# Side-chain swaps in a minibinder for a sensory rhodopsin transducer

The target is the sensory rhodopsin transducer from Bacillota.

Target sequence: MIGSCLSAADGNTAGRACGMQEGVRMKYCIPDCFWPVVDKGSYMGHEAISILNMSDHDIAAQMTIYFEDREKLEGFRLSVPAERTIHFHTCDLKNGHNIPIPRGVGYAAVIECDEPIVVQYTRVDTTQSELGLATTMAVAVD

Starting minibinder: QTRKFEVSATGDDGDDKLAFYIMATLKGMEMPVKVEKDKDDKTKVYGTATDDGDSGVFDKYSDDYLSVDVWVVDKKNNAKKYEDAAKIDLKDKN

Structure prediction before any mutation:
């Protein structure tokens, strides 16, 4: 742990000595996301980004989408209340300009948060009658 | 099968650093779109909508059209949505 936090119980060290690194902002990266356009059978394909907030306060994570053929799409806000897990269906997500994540287009997701969180990505692929399930933890980088 | 189309827009003050985000829809179904910027005209992009699978929807709905929605975001982070910016007749295979 870099910049170990000193307690501000006495209030003498500018309050947040370890916070002099301003809260390490972790990036949680998912390099291969995709929601196919074809659904065979009655089970609809989907993607989920799941975020666990173990802390005792609400958090808001910021998500950016990267593409092969167009500019990154920023401004997706993912809010998770204290001591909760939220499963975000990517088909429901829109950024601050109300732009959705396109279906049938490969993308990567980068999720940023001021607090440590746990991020999982799941894809249910129904392009064949045999279901394809893939799930992975996001890779955390500084 | 594919259908290629072009979209253009100009920003305020001749801004040529616009980001284009495109959605193509057929009978309520989103079709995948690949994007390519024009090499010479920075206000123009090409979209290629694809029916590349088992769906066969371009043939099934050949009397219908693709509806193209476009969002344009400028360098100042101003955005505008253009609904039905293009309608691509599926009878014309290019």
């Amino acid at each position: 742990m870099i910049g170990s936090c000193l307690s501000a119980a006495d209030g003498n060290t500018a309050g947040r000595a370890c916070g002099m690194q301003e809260g390490v902002r972790m990036k949680y990266c998912i390099p291969d996301c995709f929601w196919p356009v074809v659904d065979k059978g009655s089970y609809m394909g989907h993607e989920a980004i799941s975020i666990l907030n173990m802390s005792d306060h609400d958090i808001a994570a910021q998500m950016t989408i990267y593409f092969e053929d167009r500019e990154k799409l920023e401004g997706f806000r993912l809010s998770v209340p204290a001591e909760r897990t939220i499963h975000f269906h990517t088909c429901d997500l829109k950024n601050g300009h109300n732009i959705p994540i396109p279906r049938g287009v490969g993308y990567a997701a980068v999720i940023e948060c001021d607090e440590p969180i746990v991020v999982q990505y799941t894809r249910v692929d129904t392009t064949q009658s045999e279901l394809g399930l893939a799930t992975t933890m996001a890779v955390a980088v500084d | 099968q594919t259908r290629k189309f072009e979209v253009s827009a100009t920003g305020d003050d001749g801004d040529d650093k616009l980001a284009f985000y495109i959605m193509a829809t057929l009978k309520g179904m989103e079709m995948p779109v690949k994007v390519e910027k024009d090499k010479d005209d920075k206000t123009k992009v090409y979209g290629t909508a694809t029916d590349d699978g088992d769906s066969g929807v371009f043939d099934k709905y050949s009397d219908d059209y693709l509806s193209v929605d476009v969002w344009v975001v400028d360098k100042k982070n101003n955005a505008k949505k253009y609904e039905d910016a293009a309608k691509i007749d599926l009878k014309d295979k290019n």

Every structure and every change in binding described here is a computed prediction, unconfirmed by measurement.

## K34->Y + D54->P + W71->F

Is K34->Y + D54->P + W71->F worth synthesizing for tighter binding?

Prediction: No, it probably binds far worse than the starting design.

In the starting binder, W71 on strand 5 rests against target I99 and P100, loop residue D54 forms a salt bridge with target K40, and K34 on strand 3 only grazes the target. The mutant has no reliable bound structure. A smaller ring or a lost charge could be responsible, but the swaps cannot be separated.

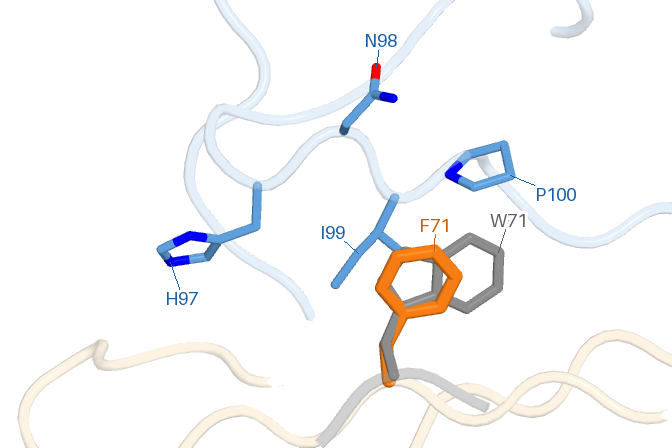
Binder W71->F beside target H97, N98, I99 and P100, with the old side chain gray, the new one orange and the target blue. In every panel, a dashed line is a polar contact in that particular model; the text follows the consensus of the predictions, so the two can differ.

## E30->R + V35->I + N77->V

Does E30->R + V35->I + N77->V help, hurt or leave binding alone?

Prediction: It hurts badly.

Binder loop residue E30 lies against target P102 and R103 and hydrogen-bonds to the R103 backbone. Binder V35 makes a backbone hydrogen bond to target D69, while N77 hydrogen-bonds to target H97. The mutant cannot be placed with confidence. Arginine beside an arginine and valine replacing a polar group are both suspects.

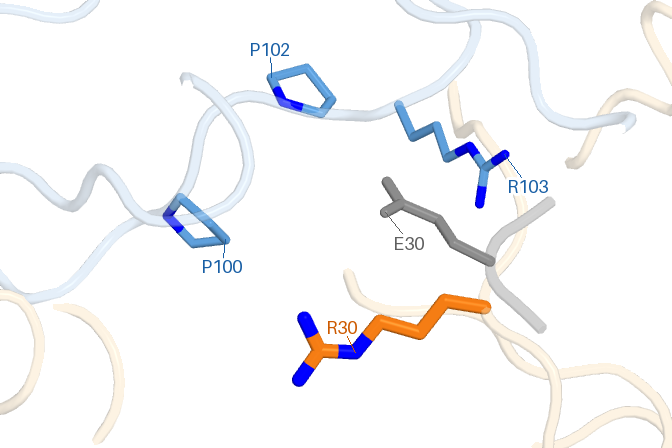
Binder E30->R, overlaid on the earlier pose, near target P100, P102 and R103.

## E30->T

What would you anticipate from E30->T alone?

Prediction: A steep decline in binding.

This single swap leaves no dependable pose. Threonine is shorter than glutamate and uncharged, so it may lose both the reach to target P102 and the attraction to R103.

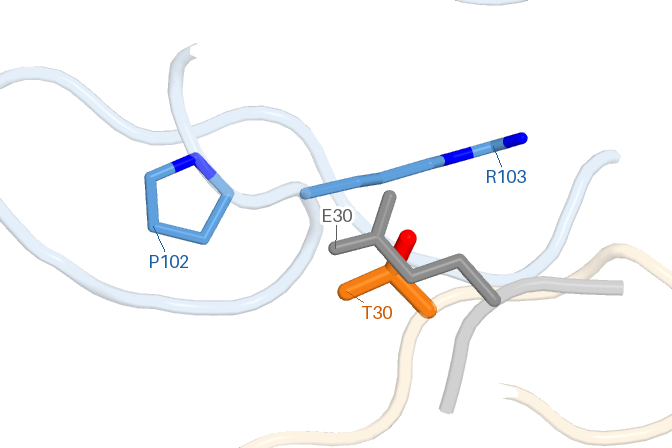
Binder E30->T beside target P102 and R103.

## N77->H

Is N77->H better, worse or a tie?

Prediction: Worse, by a wide margin.

On binder strand 6, H77 keeps the backbone hydrogen bond to target H97 but loses the additional one that asparagine makes. Elsewhere, binder D54 lets go of target K40. The ring presumably cannot put its polar atoms where the compact amide does.

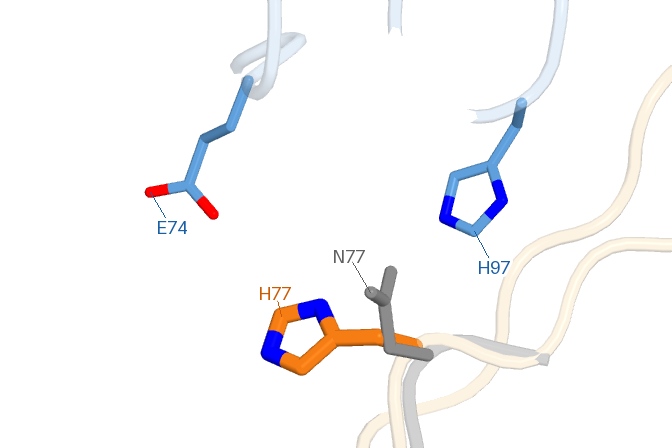
Binder N77->H near target E74 and H97.

## P32->K + K37->E + D54->W

Does P32->K + K37->E + D54->W weaken the interaction?

Prediction: Yes, severely.

Binder loop residue P32 nestles against target V37 and G104. Binder K37 and D54 form salt bridges with target E71 and K40, respectively. The swaps remove the proline, reverse one charge and erase another, and no credible complex emerges. Their separate costs are unknown.

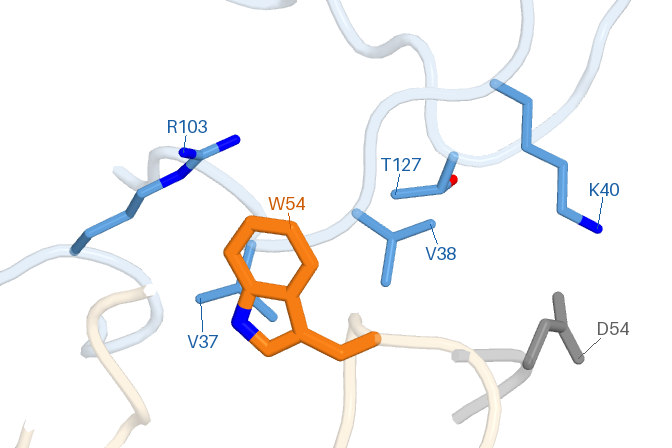
Binder D54->W, overlaid on the earlier pose, near target V37, V38, K40, R103 and T127.

## Y21->D

Should we expect Y21->D to improve the binder?

Prediction: No, expect a large decline.

Y21, on binder strand 2, leans on target L73 and I99 and hydrogen-bonds to the K72 backbone. With aspartate, the binding mode becomes uncertain. A short, charged side chain is probably a poor substitute for a ring that covers hydrophobic surface while offering a hydroxyl.

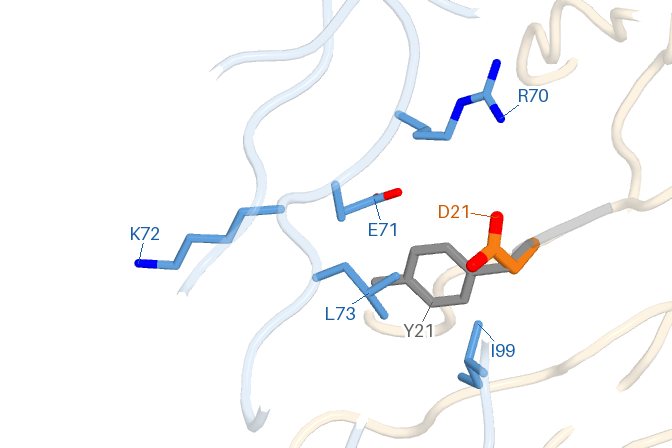
Binder Y21->D, overlaid on the earlier pose, near target R70, E71, K72, L73 and I99.

## F20->W

Would F20->W be worth making for a tighter grip?

Prediction: Probably not; binding looks unchanged.

Although it neighbors Y21, binder F20 only brushes target R70 and E71, and tryptophan does the same. Adjacent strand residues point in opposite directions, which may explain why the larger ring adds nothing. The starting design remains the current lead.

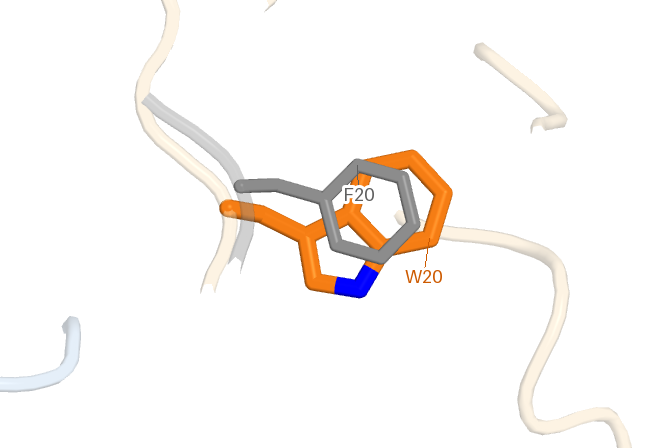
Binder F20->W, with no target residue close enough to be drawn.

## M29->R

How would you rate M29->R: helpful, harmful or neutral?

Prediction: Helpful, and this mutant becomes the current lead.

Binder loop residue M29 has no lasting contact with the target, whereas arginine just reaches target V37. Meanwhile, binder D54 stops packing against target K40. A charged side chain may suit this loop better than methionine, but such light contact hardly explains the gain.

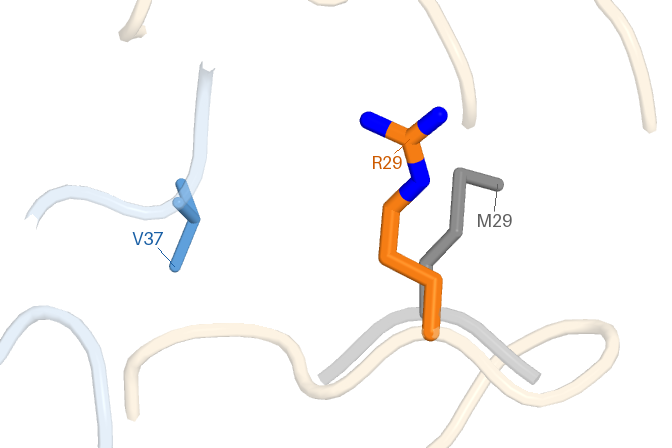
Binder M29->R near target V37.

## Y21->N + K34->Y + V35->H

What happens to binding if we try Y21->N + K34->Y + V35->H?

Prediction: It falls far below that of the current lead.

Asparagine removes the binder ring that covers target L73 and I99. Histidine replaces a valine that now also rests on target R70, while K34 has little contact to lose. No trustworthy pose results. The decline agrees with Y21->D, though the other swaps may contribute.

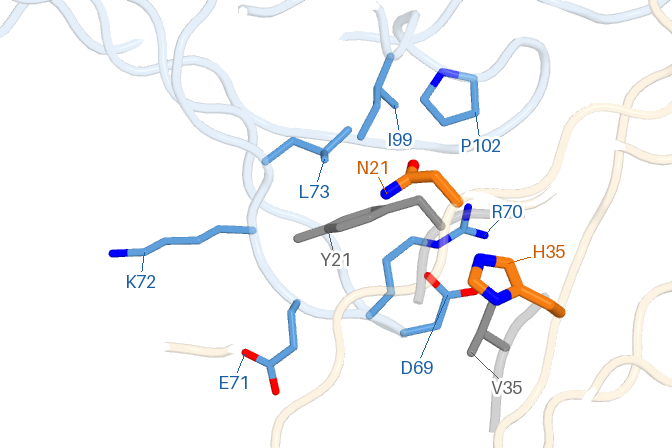
Binder Y21->N + V35->H near target D69, R70, E71, K72, L73, I99 and P102.

## W71->E

Which tag fits W71->E: better, worse or tie?

Prediction: Much worse.

Binder W71 offers a broad ring to target I99 and P100, and without it the complex has no well-defined arrangement. Glutamate likely covers this nonpolar patch poorly and is costly to bury. The earlier mutant containing W71->F hints that size matters too, without proving it.

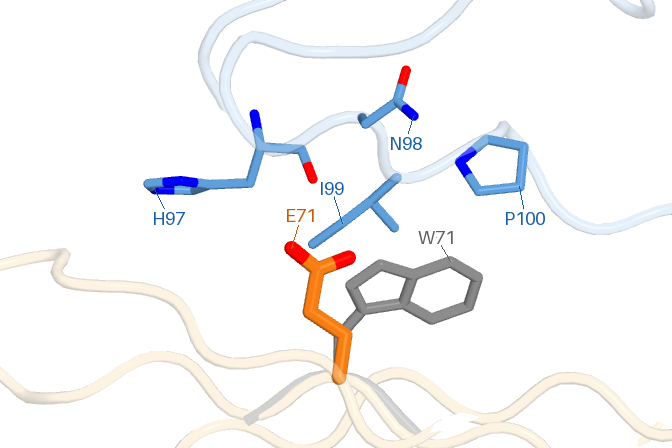
Binder W71->E, overlaid on the earlier pose, near target H97, N98, I99 and P100.

## Y21->L + E30->M + V35->K

Does Y21->L + E30->M + V35->K loosen the binder's hold?

Prediction: Yes, greatly.

Leucine lacks the hydroxyl that binder Y21 offers the target K72 backbone. Methionine removes the negative charge beside target R103, and lysine adds a positive one near target R70. The mutant has no convincing placement, and any of these changes could be why.

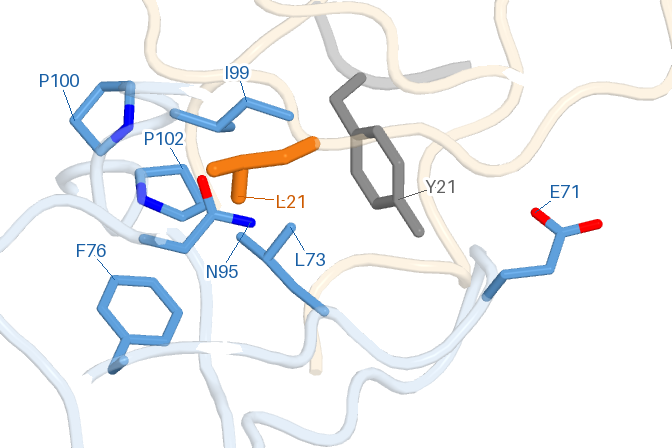
Binder Y21->L, overlaid on the earlier pose, near target E71, L73, F76, N95, I99, P100 and P102.

## D52->G + N77->D + K80->V

If we introduce D52->G + N77->D + K80->V, should the binder improve?

Prediction: Yes, improvement is expected; all three swaps join R29 in the current lead.

Binder D77 preserves asparagine's hydrogen bonds to target H97 and also packs against it. In a binder loop, G52 skims target V37 and V38, where aspartate has no persistent contact. Binder position 80, on strand 6, stays off the target with either side chain. Aspartate plausibly suits the histidine, being asparagine's shape but a stronger hydrogen-bond acceptor, yet the credit belongs to the set.

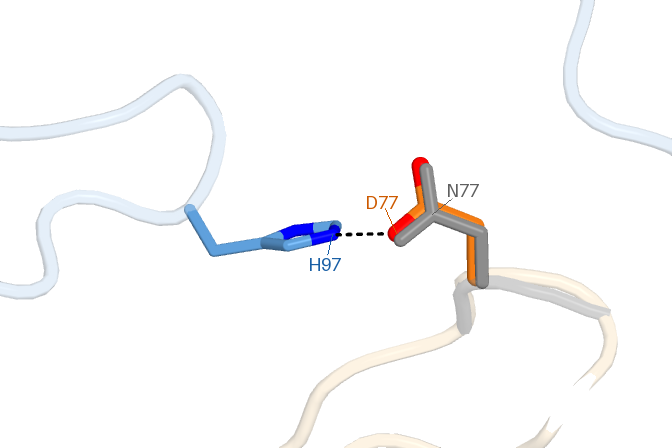
Binder N77->D beside target H97.

## D12->E + M23->K + D77->M

Does D12->E + M23->K + D77->M merit synthesis as a tighter binder?

Prediction: No, it probably binds much more weakly.

On binder strand 2, lysine gives up the packing of M23 against target P100. Binder M77 retains only the backbone hydrogen bond to target H97, as H77 does. Binder loop position 12 has no stable contact before or after, so the other two swaps are the likelier causes.

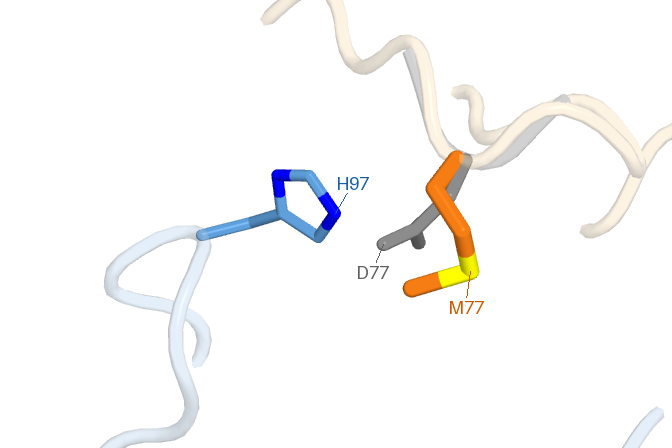
Binder D77->M beside target H97.

## E30->Q

Is E30->Q a help, a hindrance or neither?

Prediction: A hindrance; binding is weaker.

Binder Q30 still lies against target P102 and R103 and keeps the hydrogen bond to the R103 backbone, so the contacts do not explain the loss. Since glutamine keeps the shape but drops the charge, attraction to R103 is a reasonable inference.

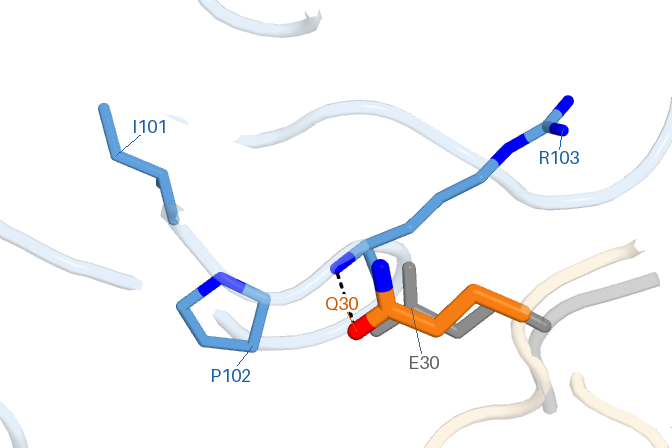
Binder E30->Q beside target I101, P102 and R103.

## V35->I

What outcome would you expect from V35->I by itself?

Prediction: Essentially no change, so the current lead keeps valine.

On binder strand 3, isoleucine maintains the backbone hydrogen bond to target D69 and the packing on R70, which binder Y21 now touches too. Both side chains are branched and favor strands, which probably makes them interchangeable. This points to the other swaps as the trouble in E30->R + V35->I + N77->V.

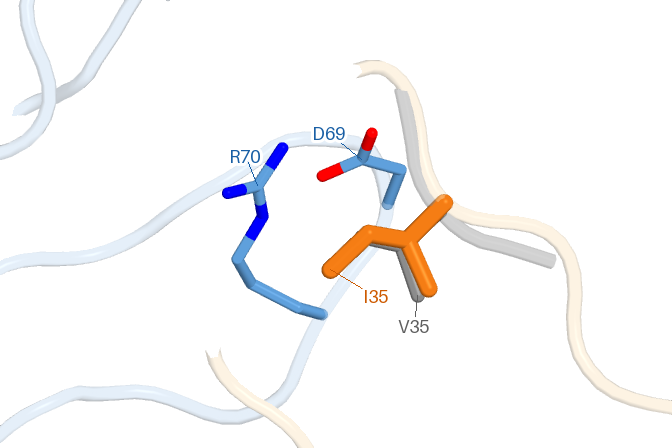
Binder V35->I beside target D69 and R70.

## Y21->K + V35->Q + D77->S

Better, worse or tie: where does Y21->K + V35->Q + D77->S fall?

Prediction: Far worse.

The binder trades its ring on target L73 and I99 for a charged chain, its valine on R70 for a polar one, and its carboxylate at H97 for a shorter hydroxyl. No bound arrangement is reliable, and no single swap can be blamed.

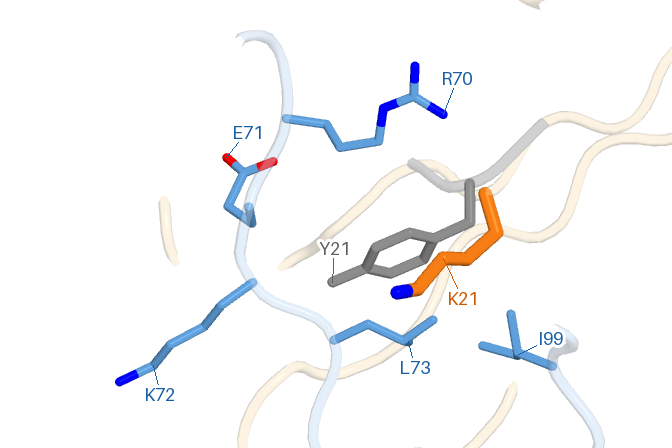
Binder Y21->K, overlaid on the earlier pose, near target R70, E71, K72, L73 and I99.

## F20->L + E30->D + K37->R

Does F20->L + E30->D + K37->R weaken binding?

Prediction: No, it is essentially unaffected, and the current lead stands.

Binder R37 keeps the salt bridge to target E71, L20 remains marginal, and V35 gains packing on target D69. Binder D30 still touches target R103 but loses P102 and the hydrogen bond. Set beside E30->Q, this suggests that charge matters more here than exact contacts, although the accompanying swaps could mask a cost.

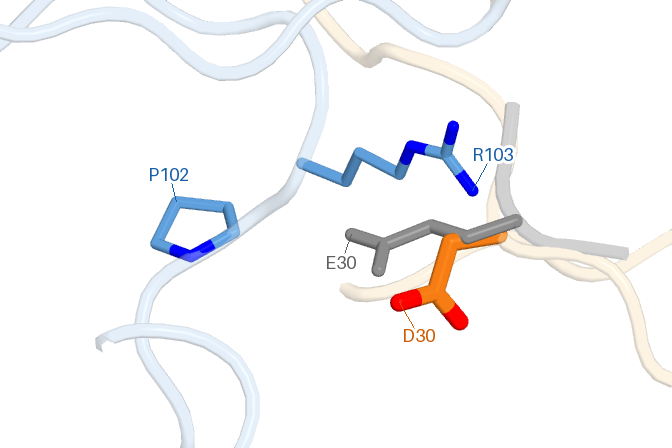
Binder E30->D near target P102 and R103.

## What this target wants

The best design carries M29->R + D52->G + N77->D + K80->V and is predicted to bind better than the start. In its confidently modelled complex, binder R29 hydrogen-bonds to the target V37 backbone, and binder D54 no longer holds target K40.

Final sequence: QTRKFEVSATGDDGDDKLAFYIMATLKGREMPVKVEKDKDDKTKVYGTATDGGDSGVFDKYSDDYLSVDVWVVDKKDNAVKYEDAAKIDLKDKN

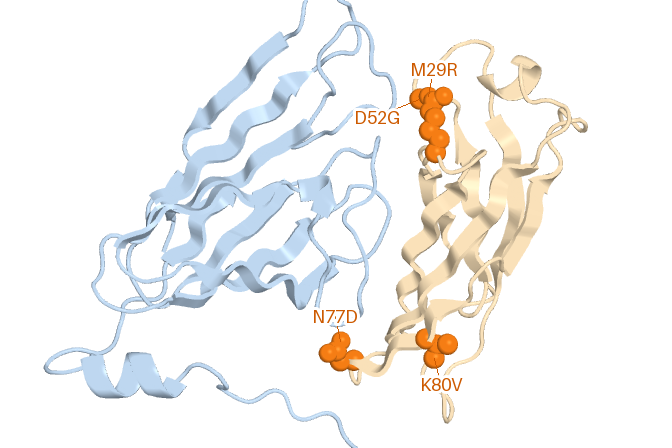
The final complex, with the target pale blue, the binder pale orange and side chains that differ from the start as orange spheres.

The site consists mostly of target loops. The predictions favor covering target L73, I99 and P100 with binder Y21 and W71, probably helped by M23. Binder strand 3 supplies backbone hydrogen bonds from V33 and V35 to target R70 and D69, with valine or isoleucine fitting at 35.

Among the binder's polar positions, they favor an acid at 30 beside target R103, aspartate or asparagine at 77 for target H97, lysine or arginine at 37 for target E71, and arginine at 29. Binder position 20 tolerates other hydrophobic residues.

They disfavor replacing the binder's aromatics at 21 and 71 with acids, removing the charge at 30, and putting bulkier side chains at 77.